# Fitting a minibinder to a DUF2203 family protein

Our starting design was an 86-residue helical minibinder that lay with its third and fourth helices against a DUF2203 family protein from Actinomycetota. Every structure and outcome here came from computer prediction, and none was measured.

Target sequence: MRYWTLDEATAALPHVREAVGRIRELVEAMQSSAEPNHAQPSGNGQVPGTRSERSAELETLVGELTDQGIVVRDPARGLIDFPAQSPSGREYLLCWLDGEDAIDWWHWPDAGFAGRTPLTSPPE

Starting binder: SLEEELEKLAERIGNELVKEFEKLQEGPGFNVDKAAEKLKEKIEKIIKALSDEGKEKFADFVFFMMVNAKDPDIASFVFFIWLLAQ

Modelled complex:
Amino acid sequence: MRYWTLDEATAALPHVREAVGRIRELVEAMQSSAEPNHAQPSGNGQVPGTRSERSAELETLVGELTDQGIVVRDPARGLIDFPAQSPSGREYLLCWLDGEDAIDWWHWPDAGFAGRTPLTSPPE
Amino acid sequence: SLEEELEKLAERIGNELVKEFEKLQEGPGFNVDKAAEKLKEKIEKIIKALSDEGKEKFADFVFFMMVNAKDPDIASFVFFIWLLAQ
């Protein structure tokens, strides 16, 4: 597993913003075409096969981030974690949500988004 | 209904998880990493035992839950399940 520094994650953020933008567009398109109780065949405004193509593209875009060591937590909201290591050697996550100007938060792996802490109180 | 189908599948997954936890706790030395891997394997097996049509409907329902969950930590877990269904 690759660990990120704050500087490395910050430098990657423009790339991550672009990838997350594509991911969120795909999720939005999939949401509008994927109803839980779909009863009609194609030909009345539905686009059969588009679901499969968009699911595969979503997996591909998520996989590209995962291959770089970037974790996609919530693709619909653009919630991203960067695995990092504290000065004591403990694993933590630098946490970014699309719409935030910078990477300002972290949490332990078991704390999740709900347990986000400002980097002004850094992990030890 | 779709909600009923999700509840039945969630109950089946939950029952298998409890069974695996009970088995692991009976042995000497509980290993969290081994237990987590067993749980992941059980979930994957349950999903893969669905028919192609069933897996597709399950994936659609899980996707719906993912985008509508208000708690990002719940959405993140549901997204993990969606990935396993692919």
């Amino acid at each position: 597993m690759r660990y990120w520094t704050l500087d490395e994650a910050t430098a990657a953020l423009p790339h991550v913003r672009e990838a997350v933008g594509r991911i969120r567009e795909l999720v939005e398109a999939m949401q509008s075409s994927a109803e839980p109780n779909h009863a009609q065949p194609s030909g009345n405004g539905q686009v059969p096969g588009t679901r499969s193509e968009r699911s595969a593209e979503l997996e591909t875009l998520v996989g590209e981030l995962t291959d770089q060591g970037i974790v996609v937590r919530d693709p619909a909201r653009g919630l991203i974690d960067f695995p990092a290591q504290s000065p004591s050697g403990r694993e933590y996550l630098l946490c970014w949500l699309d719409g935030e100007d910078a990477i300002d938060w972290w949490h332990w792996p078991d704390a999740g988004f709900a347990g986000r802490t400002p980097l002004t109180s850094p992990p030890e | 209904s779709l909600e009923e189908e999700l509840e039945k599948l969630a109950e089946r997954i939950g029952n298998e998880l409890v069974k695996e936890f009970e088995k692991l706790q009976e042995g000497p030395g509980f290993n969290v990493d081994k237990a987590a891997e067993k749980l992941k394997e059980k979930i994957e097996k349950i999903i893969k035992a669905l028919s192609d049509e069933g897996k597709e409907k399950f994936a659609d329902f899980v996707f719906f839950m993912m985008v509508n969950a208000k708690d990002p930590d719940i959405a993140s877990f549901v997204f993990f399940i969606w990935l396993l269904a692919q």

Binder helix 3 rested on the target's Val27, Met30 and Gln31 and formed salt bridges with its Arg51. Helix 4 stretched from the target's Phe113, past the strand carrying Arg73, to the helix carrying Leu58 and Val62. Every mutation we will look at was made in the binder.

## Helices 3 and 4 and the loop between them

We began with Phe64Ile, in helix 3, where phenylalanine had leaned on the target's Pro36. Compared with the starting design, it produced much tighter predicted binding and became the running best. Isoleucine settled against the target's Ala34 and Glu35, and binder Asp33 gained a salt bridge to target Arg73, although binder Asp73 let go of target Gly112 and Phe113. The compact side chain probably let the binder seat itself better.

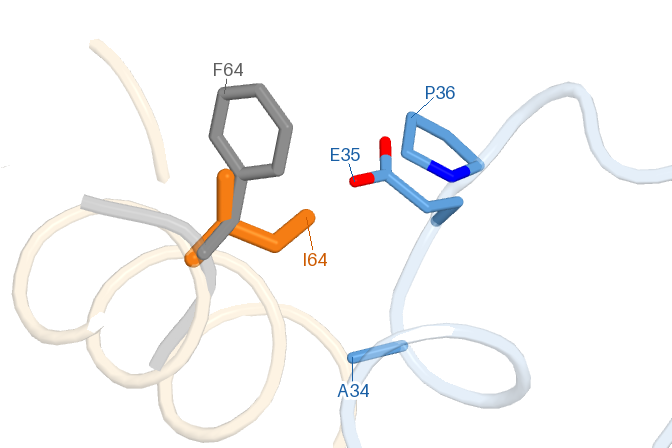
Phe64Ile beside the target's Ala34, Glu35 and Pro36, with the old side chain gray, the new one orange and target residues blue. These views use one predicted model apiece and draw its polar contacts as dashes; the description keeps to bonds found in a majority of the models.

Next came Val67Ile+Ala75Arg. Valine, in helix 3, had touched the target's Gln31, and alanine, in helix 4, its Asp74. If the binder took on both, its engagement was expected to be badly impaired. Isoleucine added target Met30 and arginine paired with Asp74, but the pose shifted and binder Asp60 lost its salt bridge to target Arg51. The extra bulk may have cost more than the new charge pair returned.

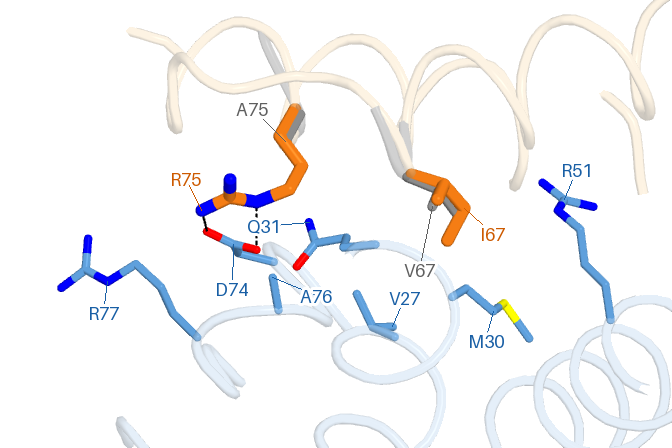
Val67Ile+Ala75Arg near the target's Met30, Gln31, Asp74 and Ala76, with the old binder laid onto the new pose.

Ala69Asn+Ala75Val enlarged a loop alanine that grazed the target's Arg77 and the alanine against its Asp74. As a variant of the running best, it was predicted to be a far weaker binder. The model could not place it reliably, so crowding at either position was only a guess.

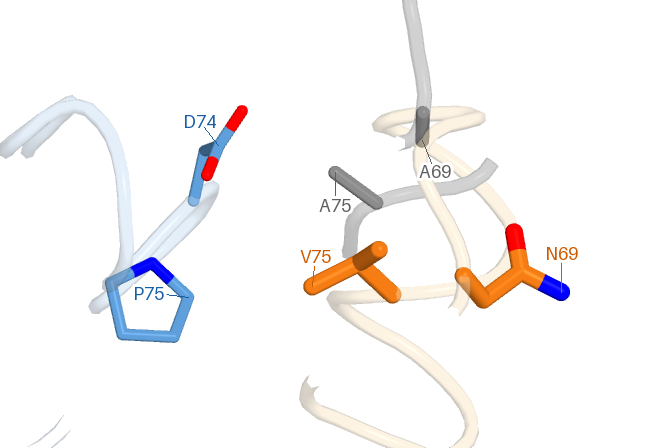
Ala69Asn+Ala75Val, with the target's Asp74 and Pro75.

Met66Asn+Gln86Met changed a helix 3 methionine lying on the target's Pro75 and the terminal glutamine beside its Glu59. We examined predicted binding, and the result was a large loss. Asparagine made a backbone hydrogen bond with target Arg77, and the new methionine touched target Ser55 and Glu59. Giving up nonpolar cover on Pro75 was a plausible cause, though the two mutations were not separated.

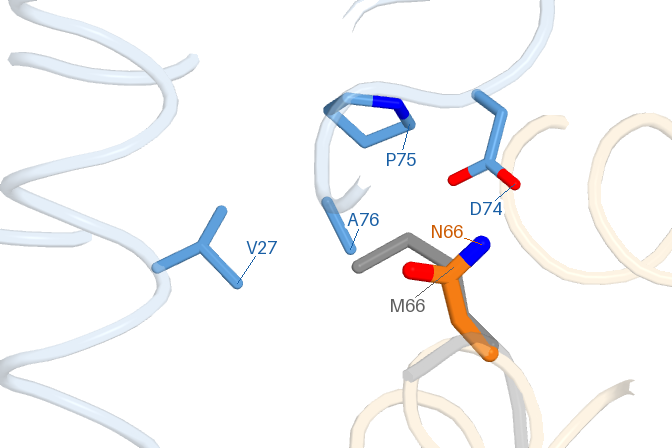
Met66Asn near the target's Val27, Asp74, Pro75 and Ala76.

## The periphery

Phe30His altered a loop residue that only brushed the target's Asp110. The model's call was that binding stayed flat, so the running best stood. Histidine lay against Asp110 and hydrogen-bonded to its backbone, while binder Ile64 lost target Ala34. A hydrogen bond at the rim may earn little because water is an equally good partner.

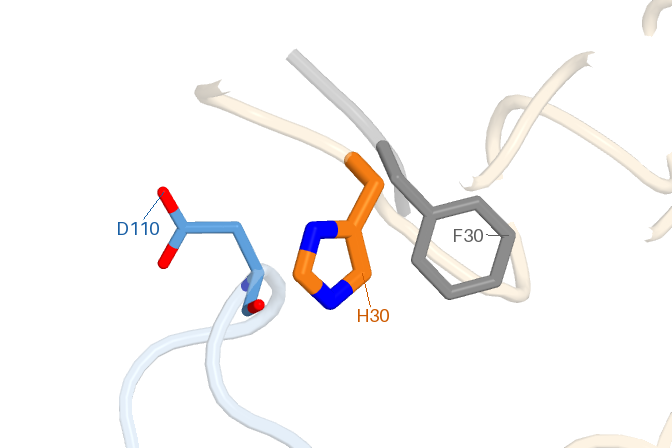
Phe30His beside the target's Asp110.

Let's talk about Glu7Ser+Val78Leu, in helices 1 and 4, where neither original residue had a lasting contact with the target. The pair left predicted binding about the same and was not kept. The new residues made no lasting contact either, which probably explained the indifference.

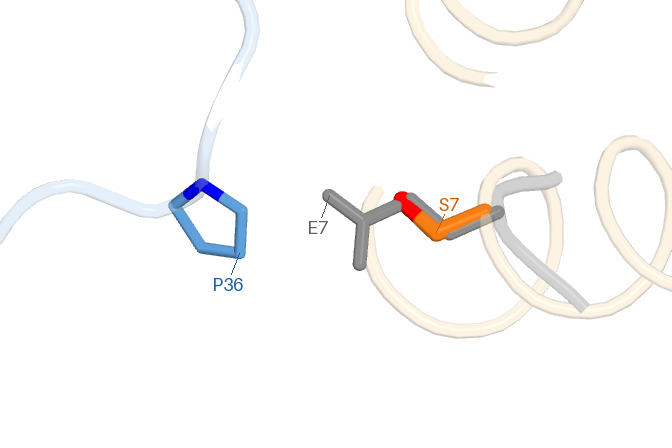
Glu7Ser, with the target's Pro36.

## The central packing surface

Phe63Tyr+Ala75Ser added hydroxyls to the helix 3 ring on the target's Val27, Met30 and Gln31, and to the alanine on its Asp74. Against the running best, this produced much looser predicted binding. Tyrosine hydrogen-bonded to the Val27 backbone but left Met30, serine only skimmed the target, and the pose moved. Either hydroxyl may have disturbed a close fit.

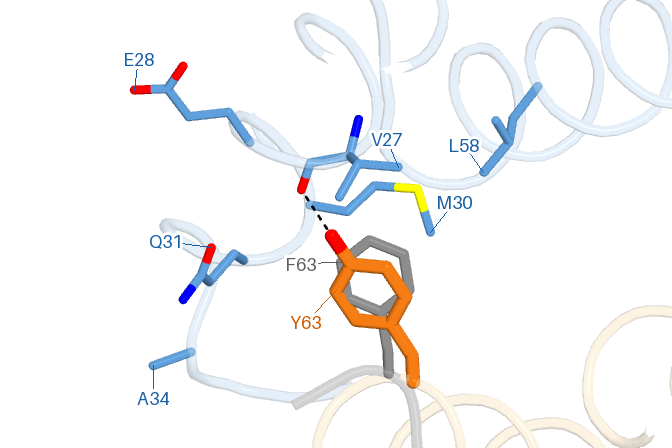
Phe63Tyr among the target's Val27, Met30, Gln31 and Leu58.

Val67Ile+Ala75Gly revisited the valine on the target's Gln31 and the alanine on its Asp74. With these mutations, engagement was expected to be severely impaired. Isoleucine still touched Gln31, but glycine held nothing, and binder Pro72 and Ser76 lost contacts with target Phe113 and Arg73. Glycine removes a methyl group and tends to loosen helices, which may have mattered, though isoleucine could have shared the blame.

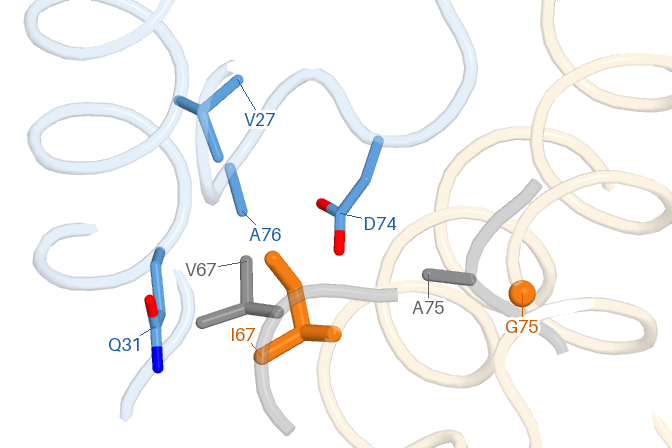
Val67Ile+Ala75Gly near the target's Val27, Gln31, Asp74 and Ala76.

Asp52Glu+Phe63Ile combined two helix 3 changes, at an aspartate clear of the target and at the ring on its Val27, Met30 and Gln31. This candidate was a stronger predicted binder and became the running best. Isoleucine kept Met30 and Gln31, while binder Met66 reached Val27, suggesting that the smaller residue made room for its neighbor. Glu52 stayed clear of the target, but glutamate suits helices better than aspartate and might have contributed.

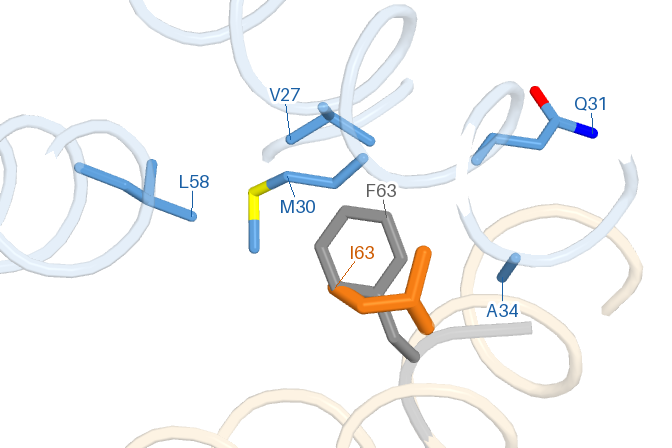
Phe63Ile among the target's Val27, Met30, Gln31 and Ala34.

Ile63Ser+Trp82Val shrank the isoleucine on the target's Met30 and Gln31 and the helix 4 tryptophan spanning its Met30, Ser55 and Leu58. When binding was modelled, the result was a heavy loss. No dependable pose emerged, perhaps because so much nonpolar surface disappeared at once.

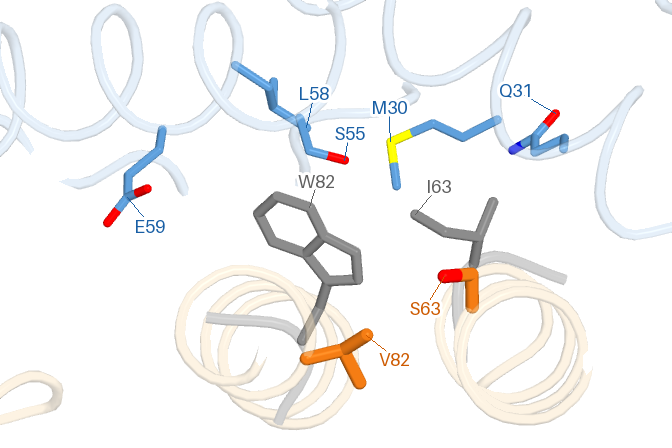
Ile63Ser+Trp82Val with the target's Met30, Gln31, Ser55 and Leu58.

Ala75Leu+Phe79Tyr changed the alanine on the target's Asp74 and the ring one turn along helix 4, which sat on its Val62, Val72 and Pro75. The prediction was that binding went sharply down. Again the binder had no reliable placement, and both leucine's bulk and tyrosine's hydroxyl were possible causes.

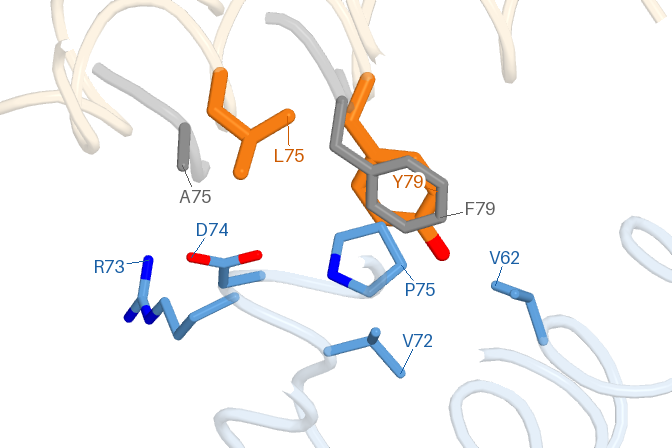
Ala75Leu+Phe79Tyr with the target's Val62, Val72, Asp74 and Pro75.

## The flank near the target's Arg73

Now consider Val32Glu, in helix 2, where valine had just reached the target's Arg73. It hurt predicted binding badly. Glutamate formed no salt bridge with that arginine, nor any lasting target contact. The contacts did not explain the loss, though a charge here might have upset the binder's own packing.

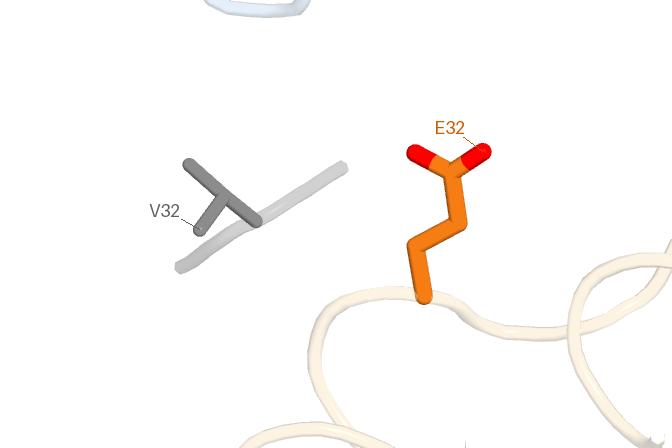
Val32Glu, with the old binder laid onto the new pose and no target residue near enough to draw.

## Side chains along the main binding face

Ile63Leu+Ala69Ser replaced the isoleucine on the target's Met30 and Gln31 and the loop alanine whose backbone hydrogen-bonded with its Arg77. Compared with the running best, the pair produced looser predicted binding. Both new residues kept those interactions, so the contacts left the decline unexplained.

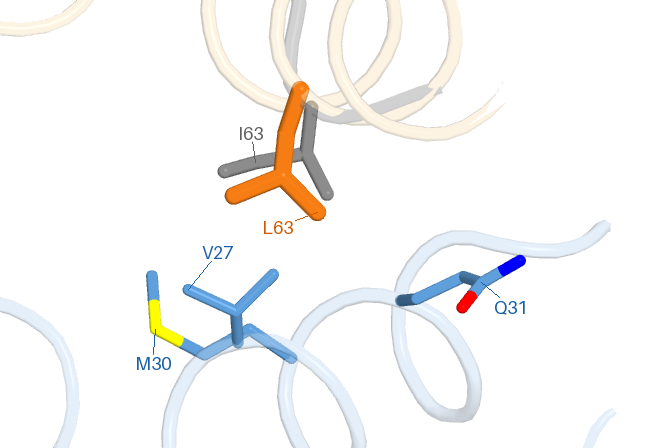
Ile63Leu beside the target's Val27, Met30 and Gln31.

Phe79Leu removed the ring from the patch formed by the target's Val62, Val72 and Pro75. If the binder took it on, engagement was expected to be preserved, and the running best stayed as it was. Leucine held Val72 and Pro75, while binder Leu83 picked up Val62. The patch apparently needed nonpolar cover, which did not have to be aromatic.

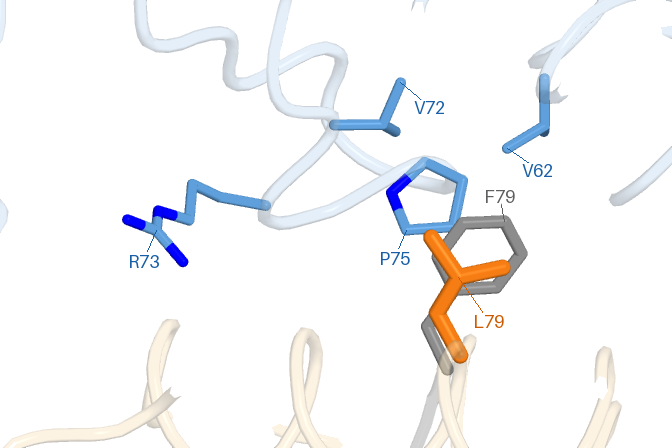
Phe79Leu among the target's Val62, Val72, Arg73 and Pro75.

Glu56Trp+Ala75Val changed a helix 3 glutamate resting on the target's Arg51 and the alanine against its Asp74. This variant was predicted to be a much weaker binder, with no trustworthy pose. Valine at 75 had now appeared in two such candidates, hinting at too little room, but losing an acid beside Arg51 could also have mattered.

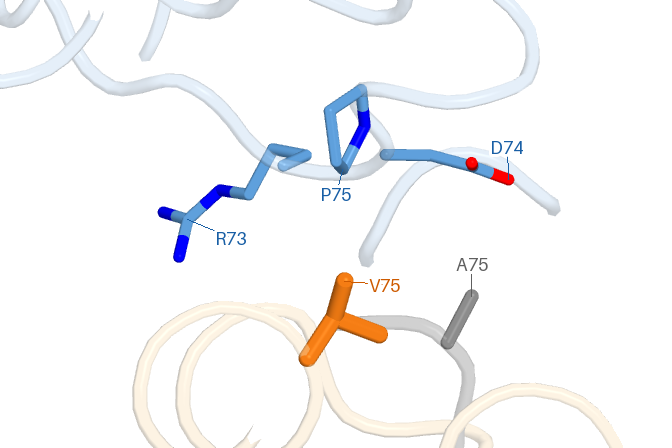
Ala75Val with the target's Arg73, Asp74 and Pro75, the variant laid onto the earlier design's pose.

Phe79Tyr was then tried alone, at the ring on the target's Val62, Val72 and Pro75. Predicted binding showed a large loss relative to the running best. Tyrosine kept only Pro75, and binder Met66 slipped off target Val27. Since leucine had been tolerated, the likely trouble was a polar hydroxyl pushed into a nonpolar patch. This mutation might also have been enough to sink Ala75Leu+Phe79Tyr.

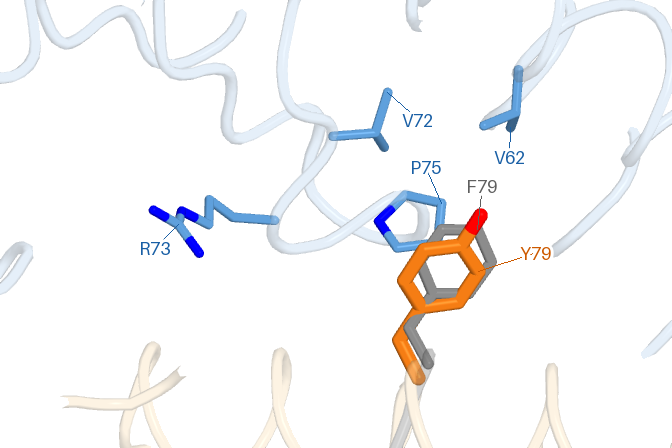
Phe79Tyr among the target's Val62, Val72, Arg73 and Pro75.

## Around the target's Arg77 and Pro109

Val32Trp+Val67Tyr replaced two valines, the first grazing the target's Arg73, the second touching its Gln31 and Ala76 and making a backbone hydrogen bond with its Arg77. The computed call was that binding went down. Tryptophan only skimmed target Arg73 and Pro109, while tyrosine kept Gln31 and Arg77 but traded Ala76 for Glu28. The large rings seemed to add little useful packing.

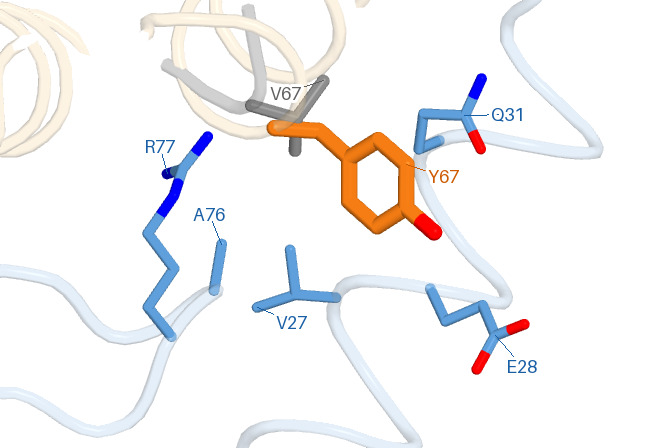
Val67Tyr near the target's Glu28, Gln31, Ala76 and Arg77.

Let's turn to Asn31Ile, in the loop before helix 2, where asparagine had rested on the target's Pro109. It did serious harm to predicted binding. Isoleucine made no lasting target contact, and renewed contacts between binder Asp73 and target Gly112 and Phe113 did not compensate. Asparagine often caps the start of a helix, so it may have been shaping this corner of the binder.

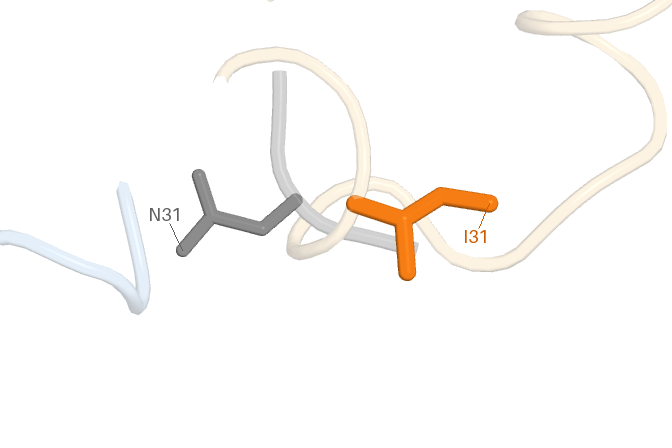
Asn31Ile, with the old binder laid onto the new pose and no target residue near enough to draw.

## The interface as a whole

The best design overall carried Asp52Glu+Phe63Ile+Phe64Ile. It was predicted to bind far better than the starting design, with a confidently modelled interface.

Final binder: SLEEELEKLAERIGNELVKEFEKLQEGPGFNVDKAAEKLKEKIEKIIKALSEEGKEKFADFVIIMMVNAKDPDIASFVFFIWLLAQ

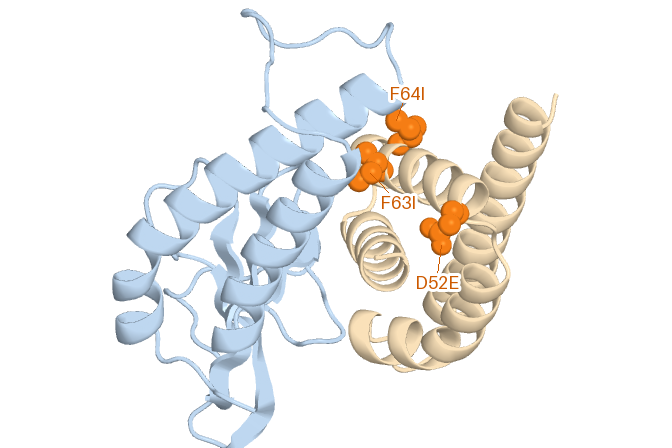
The final complex, with the target pale blue, the binder pale orange and side chains that differ from the start as orange spheres.

So what did this target want? The predictions favored compact, branched nonpolar residues on binder helix 3: Ile64 against the target's Ala34 and Glu35, the clearest single gain, and Ile63 against its Met30 and Gln31. Alongside them, binder Met66 covered target Val27 and Pro75, and binder Val67 met target Gln31 and Ala76.

On helix 4, they favored phenylalanine or leucine at 79 for the target's Val72 and Pro75, and retained Trp82 across its Met30, Ser55 and Leu58. Binder Ala75 looked best left alone, since every candidate that changed it fared far worse, although always with a second mutation present. Around this core, binder Asp33 and Asp60 paired with target Arg73 and Arg51.

The predictions argued against a hydroxyl at binder position 79, glutamate at 32, isoleucine in place of Asn31, and shrinking 63 and 82 together. A new salt bridge or hydrogen bond was no guarantee of improvement, and close nonpolar fit appeared to count for more.